Biochemist: The target is a hexapeptide repeat-containing transferase from Campylobacter upsaliensis, possibly just one domain of it, and the binder is a 121-residue nanobody.

Target sequence: MNSSCTFMDRGGITIGDDVFIAPKVCLTTINHDFNPYNRKATFTKLIVIKDRVWIGINATICPGVTIGENSIIATGSVVTKDVPPNVIVGGNPAKILKRL

Starting nanobody: QVQLQESGGGLEQPGGSLRLSCATSGVLSGIVAIGWYRQAPGKQRELVATFGLFDYRKYADFVEGRFTISRDNAKNTVYLQMNGLRPEDTAVYYCHAIKFDFDSEEVDDYWGQGTQVTVSS

Predicted starting complex, target first:
Amino acid sequence: MNSSCTFMDRGGITIGDDVFIAPKVCLTTINHDFNPYNRKATFTKLIVIKDRVWIGINATICPGVTIGENSIIATGSVVTKDVPPNVIVGGNPAKILKRL
Amino acid sequence: QVQLQESGGGLEQPGGSLRLSCATSGVLSGIVAIGWYRQAPGKQRELVATFGLFDYRKYADFVEGRFTISRDNAKNTVYLQMNGLRPEDTAVYYCHAIKFDFDSEEVDDYWGQGTQVTVSS
Repeated sequence: MNSSCTFMDRGGITIGDDVFIAPKVCLTTINHDFNPYNRKATFTKLIVIKDRVWIGINATICPGVTIGENSIIATGSVVTKDVPPNVIVGGNPAKILKRL
Repeated sequence: QVQLQESGGGLEQPGGSLRLSCATSGVLSGIVAIGWYRQAPGKQRELVATFGLFDYRKYADFVEGRFTISRDNAKNTVYLQMNGLRPEDTAVYYCHAIKFDFDSEEVDDYWGQGTQVTVSS
């Protein structure tokens, strides 16, 4: 694990086999509820990183995201939604750049 | 730039075997997938087999265990061993590579010129 990665893990992070996480990656499982009837609560959502995923430098993985197997996250991306297997995503918010 | 050159195609009988080779050269850093596609007359180009990250191998369902992708990194060569050939395997087979730049998000496809595989009926 690269020592410059940031984990904000209160909801759990599951990492598969052969996962490469580059420096400055932020994995955060914490979010706040914007519902006015539940404003005081924080909640956490599991991040799941499947097998053979490569996460580029300075990417952010948001709460509750599953990154499918064999997928690649471009440098500096902000991943706000699940990533299917066998794709390359990039940008903020991350979008599919290529299906592998 | 990446250059891909296929060889090993030819005419074979049903049940026969062929080994395709794809020699790679040029700037190979950044290749995130490399393998084989095929295109039969009147059909769309379709995946046959590919290497992904960490030497992961993916095969199309129609391969049914008959083909094996392998590589020799010392020779910068990717192979497709084709066994149990059928007339429906008749196609032009293309070596294909995907190059990805993590910083710029540029994705480039590289294709060879193709090698003809013909399986007699």

Where is the site?

Structural biologist: It spans target loops bearing Arg52, Trp54, Ile72 and Thr75, and strands bearing Ile88, Leu97 and Lys98. Numbering runs sequentially along each chain, without an antibody scheme. All structures and effects on binding here are computed predictions, not measurements.

Biochemist: Does Y56Q+D103S+E105F outperform the starting design, our first baseline?

Structural biologist: In the binder's CDR2, Tyr56 rests on target Arg52 and Asn70. In CDR3, Asp103 hydrogen-bonds to target Thr75, while Glu105 touches target Ala74, Gly90 and Leu97 and bonds to the Gly91 backbone. The variant is predicted to underperform badly, with no reliable placement on the target. Lost hydrogen bonds may contribute, but no single substitution can be blamed.

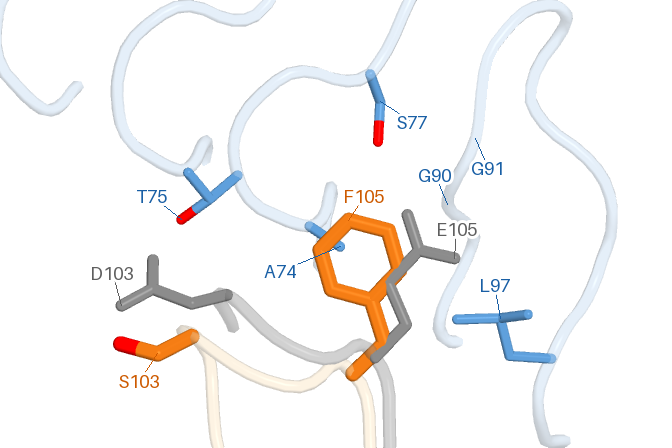
E105F and D103S near target Thr75, Gly91 and Leu97, with old side chains gray, new ones orange and target residues blue. The close-ups each come from a single predicted structure, whose polar contacts are dashed; only those that persist from model to model count as bonds in the text.

Biochemist: Does F102M+D103E+E105H improve recognition?

Structural biologist: Besides those two CDR3 acids, this replaces Phe102, which lies against target Trp54, Gly56, Ile72 and Ile73 and bonds through its backbone to Thr75. Predicted recognition improves, and this becomes the baseline. Met102 keeps the backbone pairing and touches target Trp54, Ile72 and Ala74, while Glu103 leans on target Thr75. His105 retains its predecessor's packing but bonds to the target's Thr75 backbone instead. Together they may fit this loop better.

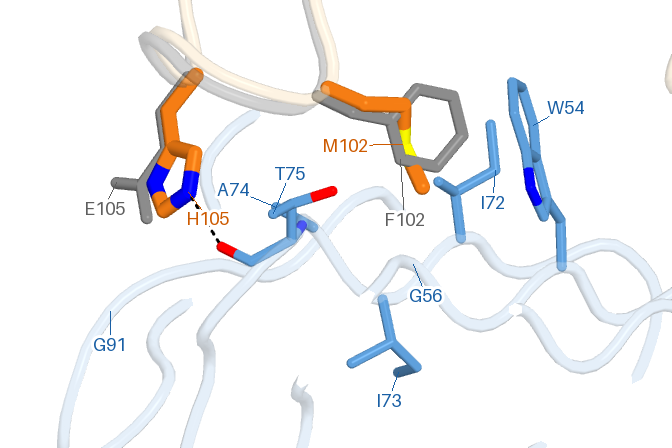
F102M and E105H beside target Trp54, Ile72, Ala74 and Thr75.

Biochemist: Is F54Y+Y56V+F100I predicted to be a stronger binder?

Structural biologist: Binder Phe54 touches target Asp18 and Arg52, sharing the arginine with binder Tyr56. In CDR3, Phe100 covers target Ile72, Ala74, Ile88 and Leu97. This is predicted to be a much weaker binder. Tyr54 adds a bond to the target's Asp18 backbone, but Val56 loses target Asn70 and Ile100 reaches only target Ile88. The smaller side chains probably leave gaps where rings sat.

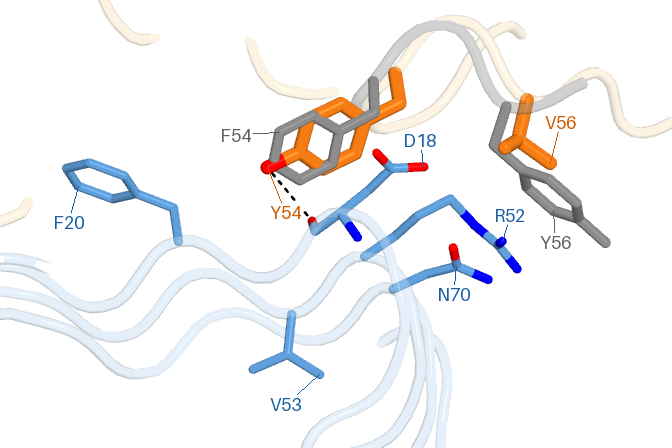
F54Y and Y56V with target Asp18, Arg52 and Asn70.

Biochemist: Does F54R alone outperform the baseline?

Structural biologist: It replaces the ring lying on target Asp18 and Arg52. Predicted performance is on par, so Phe54 stays. Arg54 touches the same pair, suggesting that a long side chain can stand in for an aromatic one here.

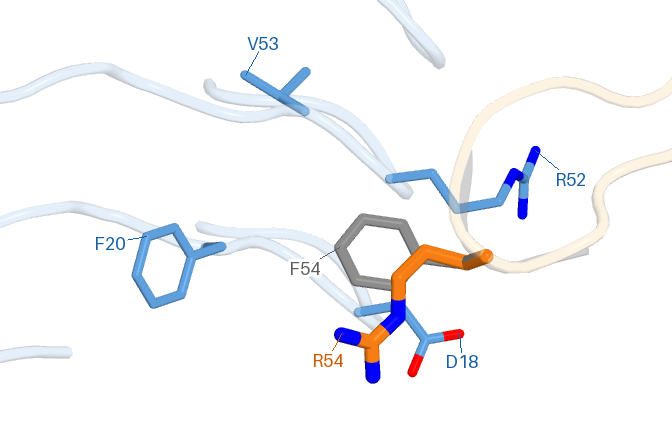
F54R beside target Asp18 and Arg52.

Biochemist: Does Y56D give better recognition?

Structural biologist: Binder Tyr56 spans target Arg52 and Asn70, and predicted recognition worsens without it. Asp56 hardly reaches either, and the binder's Leu53 and Phe54 lose contacts too. An acid near arginine looks attractive, but aspartate is probably too short to replace the ring's packing.

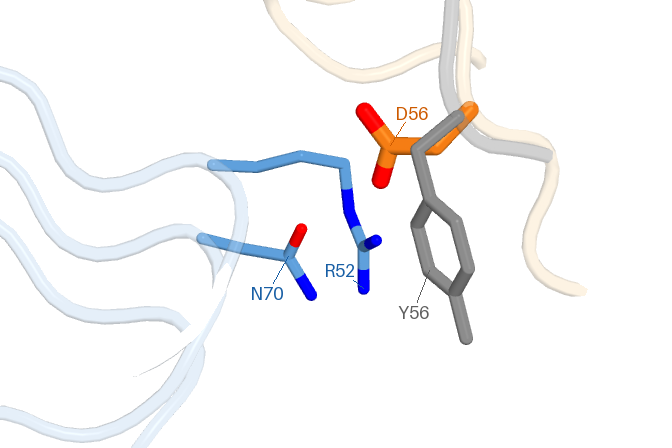
Y56D with target Arg52 and Asn70.

Biochemist: Is F54W+I98T+V107I predicted to bind more strongly?

Structural biologist: Binder Phe54 sits on target Asp18 and Arg52. In CDR3, Ile98 touches target Lys98 and Leu100, and Val107 touches that same lysine. Binding is predicted to weaken. The new tryptophan trades target Asp18 for Phe20, Val53 and Trp54, and Ile107 adds target Leu97, but Thr98 only grazes its partners. Lost hydrophobic packing there may outweigh the gains.

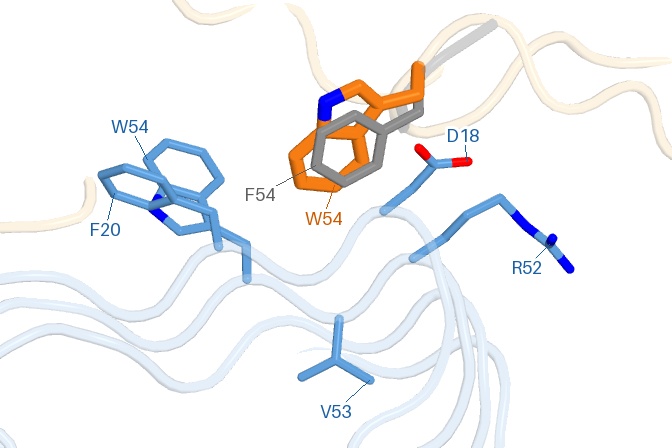
F54W among target Phe20, Arg52, Val53 and Trp54.

Biochemist: Is it fair to say L53G outperforms the baseline?

Structural biologist: Leu53, in CDR2, nestles against target Trp54 and Ile72. The variant underperforms in the prediction. Gly53 loses both contacts and merely brushes target Arg52, so it probably leaves that hydrophobic surface less covered and may loosen the loop.

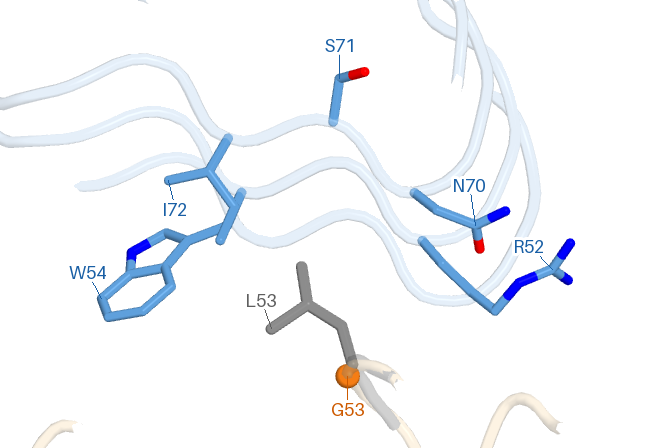
L53G near target Arg52, Trp54 and Ile72.

Biochemist: Does L53F+F54A+E103K improve recognition?

Structural biologist: Binder Leu53 and Phe54 together cover target Asp18, Arg52, Trp54 and Ile72, while Glu103 meets target Thr75. Predicted recognition worsens sharply. Phe53 lies on target Arg52, Val53 and Trp54 but leaves Ile72, Ala54 keeps only target Arg52, and Lys103 finds no lasting partner. The losses across both binder loops plausibly add up.

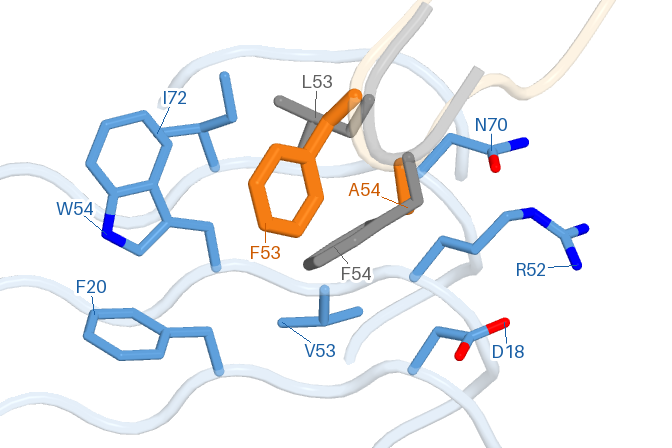
L53F and F54A with target Asp18, Arg52, Trp54 and Ile72.

Biochemist: Is L53P+F100Y+E103G expected to be a stronger binder?

Structural biologist: Binder Leu53 and Phe100 both press on target Ile72, and Glu103 on target Thr75. The variant is predicted to be far weaker, and no dependable complex emerges, so contacts cannot explain it. Proline restricts a backbone and glycine frees it, so altered loop shapes are one possibility.

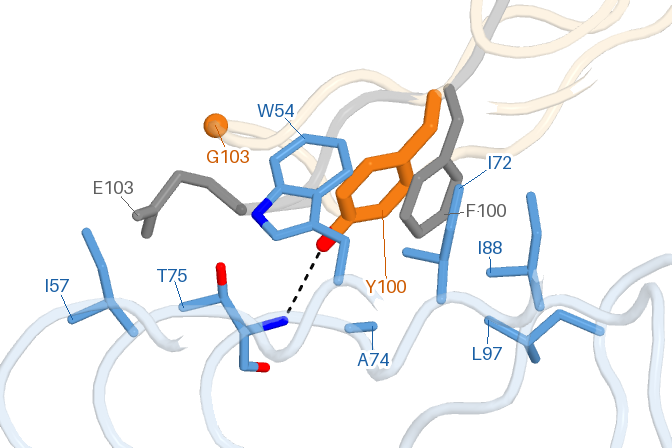
F100Y and E103G near target Ile72, Thr75 and Ile88.

Biochemist: Does Y56M+F100Y+M102N outperform the baseline?

Structural biologist: Binder Tyr56 covers target Arg52 and Asn70, while Phe100 and Met102 share target Ile72 and Ala74. It is predicted to underperform by a wide margin, with its position on the target uncertain. Bringing polar groups onto a hydrophobic patch could be costly, though losing the binder's Tyr56 may matter too.

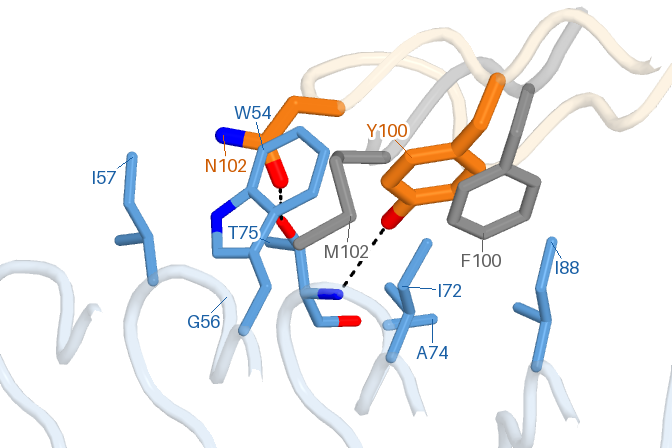
M102N and F100Y beside target Trp54, Ile72 and Ala74.

Biochemist: Does G52L+L53R+M102F confer better recognition?

Structural biologist: Gly52, in CDR2, has no steady partner, while Leu53 and Met102 both touch target Trp54 and Ile72. Predicted recognition improves, and all three substitutions enter the baseline. Leu52 reaches target Asn70 and Leu100. Arg53 stays on target Trp54 and bonds to the target's Arg52 backbone, and Phe102 adds target Gly56. The new CDR2 contacts could explain the gain, but this variant doesn't separate the contributions.

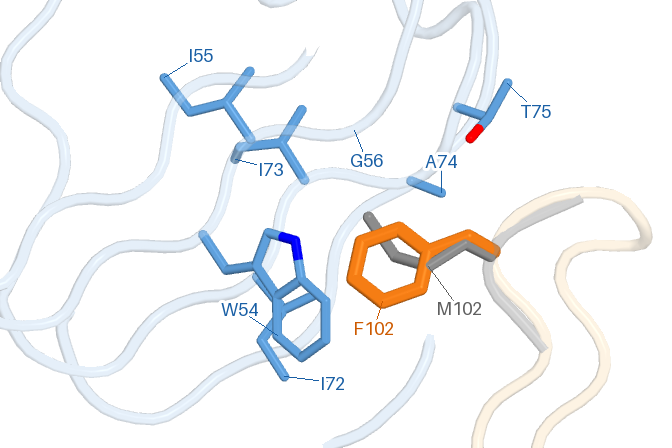
M102F with target Trp54, Gly56, Ile72 and Ala74.

Biochemist: Is A33L+L52E+Y56R modelled as a stronger binder?

Structural biologist: Ala33, in CDR1, just skims target Leu100. Binder Leu52 contacts target Asn70 and Leu100, and Tyr56 contacts target Arg52 and Asn70. Predicted binding is much weaker. Leu33 does settle on target Leu100, but Glu52 exchanges its packing for a hydrogen bond to target Asn70, and Arg56 puts positive charge beside target Arg52. Repulsion and lost packing are both plausible causes.

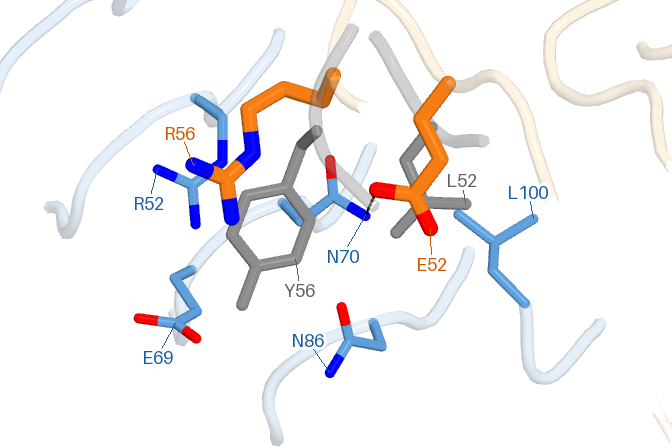
Y56R and L52E near target Arg52, Asn70 and Leu100.

Biochemist: Does F102M by itself outperform the baseline?

Structural biologist: Binder Phe102 now touches target Trp54, Gly56, Ile72 and Ala74 and pairs with the Thr75 backbone. The variant is predicted to do better and becomes the baseline. Met102 keeps all of that and adds target Ile73, perhaps because a flexible chain follows this surface more closely than a rigid ring.

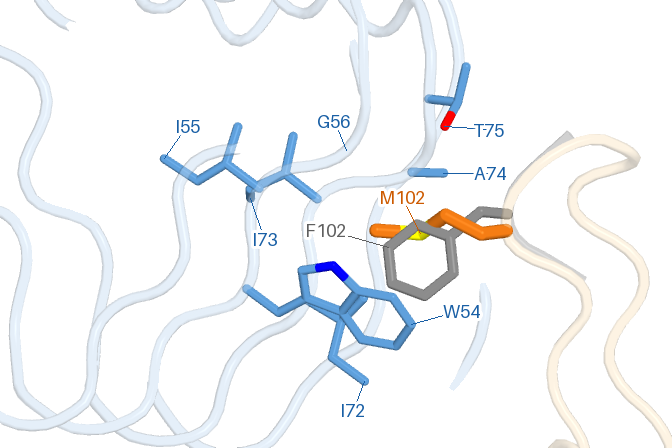
F102M among target Trp54, Gly56, Ile72, Ile73 and Ala74.

Biochemist: Does D109Y improve recognition?

Structural biologist: Asp109, in CDR3, forms a salt bridge with target Lys98. Recognition is predicted to worsen. Tyr109 lies against the lysine but cannot complement its charge, and binder Met102 slips off target Gly56 and Ile73. The charge pair seems worth more than the ring's packing.

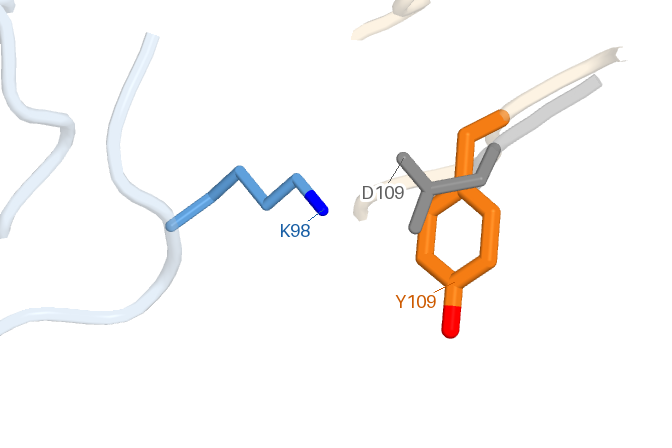
D109Y beside target Lys98.

Biochemist: Is F54G+M102F+H105G expected to bind more strongly?

Structural biologist: Binder Phe54 covers target Asp18 and Arg52, Met102 the patch around target Ile72, and His105 target Ala74, Gly90 and Leu97. Modelled binding is far weaker. Gly54 makes no lasting contact, Gly105 scarcely reaches target Leu97, and Phe102's packing shrinks to target Trp54 and Ile72. Stripping side chains from both loops probably removes too much support.

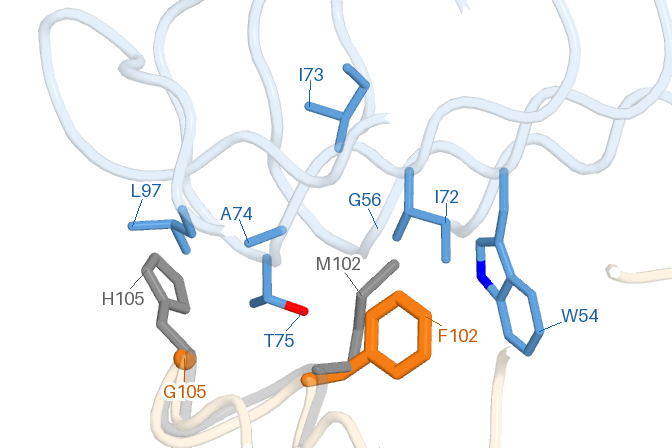
M102F and H105G with target Trp54, Ile72, Thr75 and Leu97.

Biochemist: Does R53M+V107E+D109Q outperform the baseline?

Structural biologist: Binder Arg53 holds the target's Arg52 backbone and Trp54, while Val107 and Asp109 engage target Lys98. It is predicted to fall far short, and there is no trustworthy bound arrangement to inspect. Methionine cannot donate arginine's side-chain hydrogen bonds, and glutamine cannot form a salt bridge, so either might contribute.

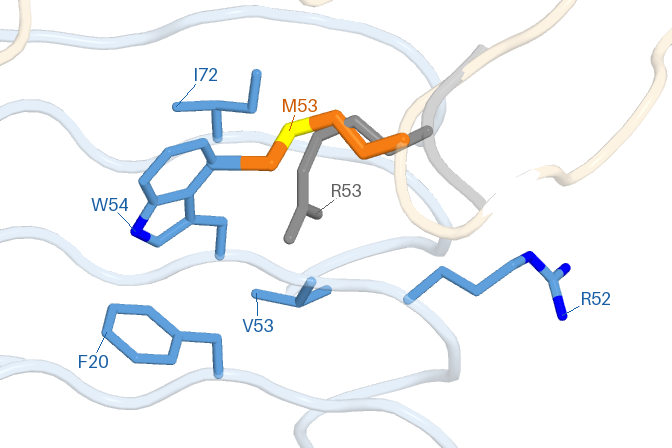
R53M near target Arg52, Trp54 and Ile72.

Biochemist: Does R53I+K58R+M102F give better recognition?

Structural biologist: Binder Arg53 and Met102 share target Trp54, and Lys58, in CDR2, touches target Asn86 and bonds to the Leu100 backbone. Predicted recognition worsens. Arg58 preserves the lysine's contacts, but Ile53 gives up the arginine's for target Ile72, and Phe102 misses target Ile73 and Ala74. That fits the earlier preference for methionine, though the lost hydrogen bond may also count.

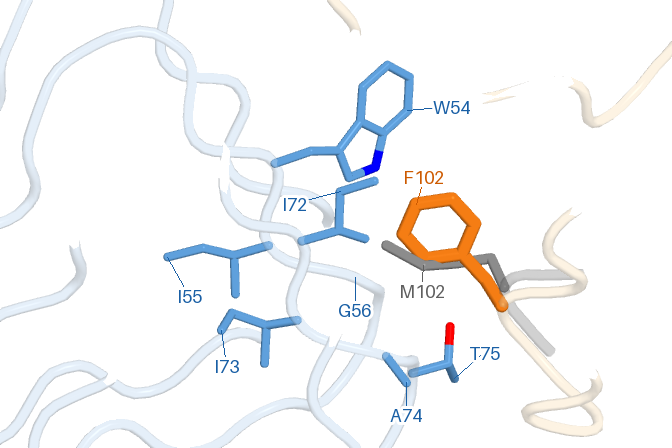
M102F beside target Trp54, Ile72, Ile73 and Ala74.

Biochemist: Is Y56F+K58R+F100Y predicted to be a stronger binder?

Structural biologist: Binder Tyr56 meets target Arg52 and Asn70, Lys58 target Asn86 and Leu100, and Phe100 target Ile72, Ala74 and Ile88. It is predicted to be weaker. Phe56 and Arg58 keep the old contacts, but Tyr100 leaves target Ile88 for Trp54 and a bond to the Thr75 backbone. Binder Met102 loses target Ile72, Ile73 and Ala74, suggesting that the tyrosine crowds it aside.

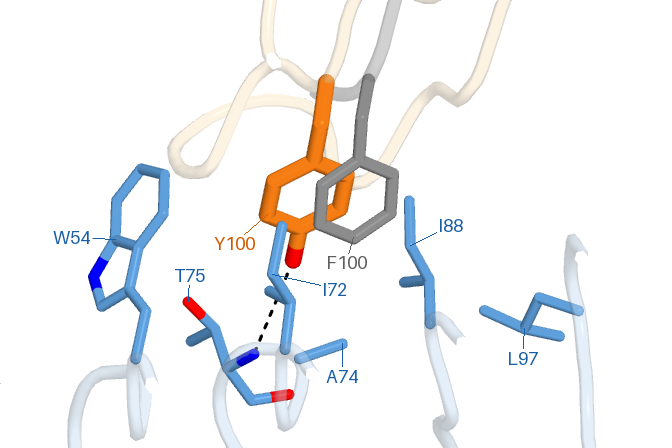
F100Y with target Trp54, Ile72, Ala74, Thr75 and Ile88.

Biochemist: Which design comes out best overall?

Structural biologist: The one carrying G52L+L53R+F102M+D103E+E105H. It is predicted to bind far better than the start, with a confidently modelled interface.

Final sequence: QVQLQESGGGLEQPGGSLRLSCATSGVLSGIVAIGWYRQAPGKQRELVATFLRFDYRKYADFVEGRFTISRDNAKNTVYLQMNGLRPEDTAVYYCHAIKFDMESHEVDDYWGQGTQVTVSS

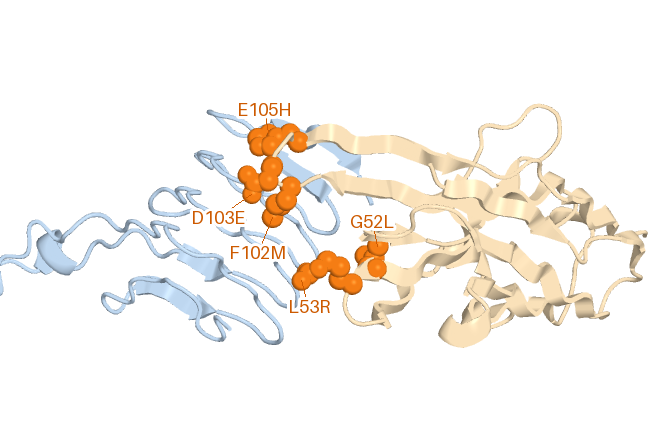
The whole final complex, with the target pale blue, the binder pale orange and side chains that differ from the start as orange spheres.

Biochemist: So what does this target want from a binder?

Structural biologist: The predictions favor hydrophobic cover over target Trp54, Ile72, Ala74 and Ile88, supplied by the binder's Phe100 and Met102. Methionine beats phenylalanine at 102 in a direct comparison, and its backbone pairs with target Thr75. Binder Glu103 and His105 also hydrogen-bond to that threonine, though their separate value is unknown. Around target Lys98, the favored arrangement is an acid at binder 109, with aliphatic packing from Ile98 and Val107.

In CDR2, they favor Leu52 and Arg53 as a pair, adding packing and a bond to the target's backbone. Binder 54 accepts phenylalanine or arginine, 56 does best with its tyrosine, and either lysine or arginine at 58 reaches the target's Leu100 backbone.

They disfavor cutting contact residues down to glycine, putting aspartate at binder 56 and giving up the salt bridge at 109. Arginine at binder 56, tyrosine or isoleucine at 100 and asparagine at 102 also look worth avoiding, although each appears only alongside other substitutions.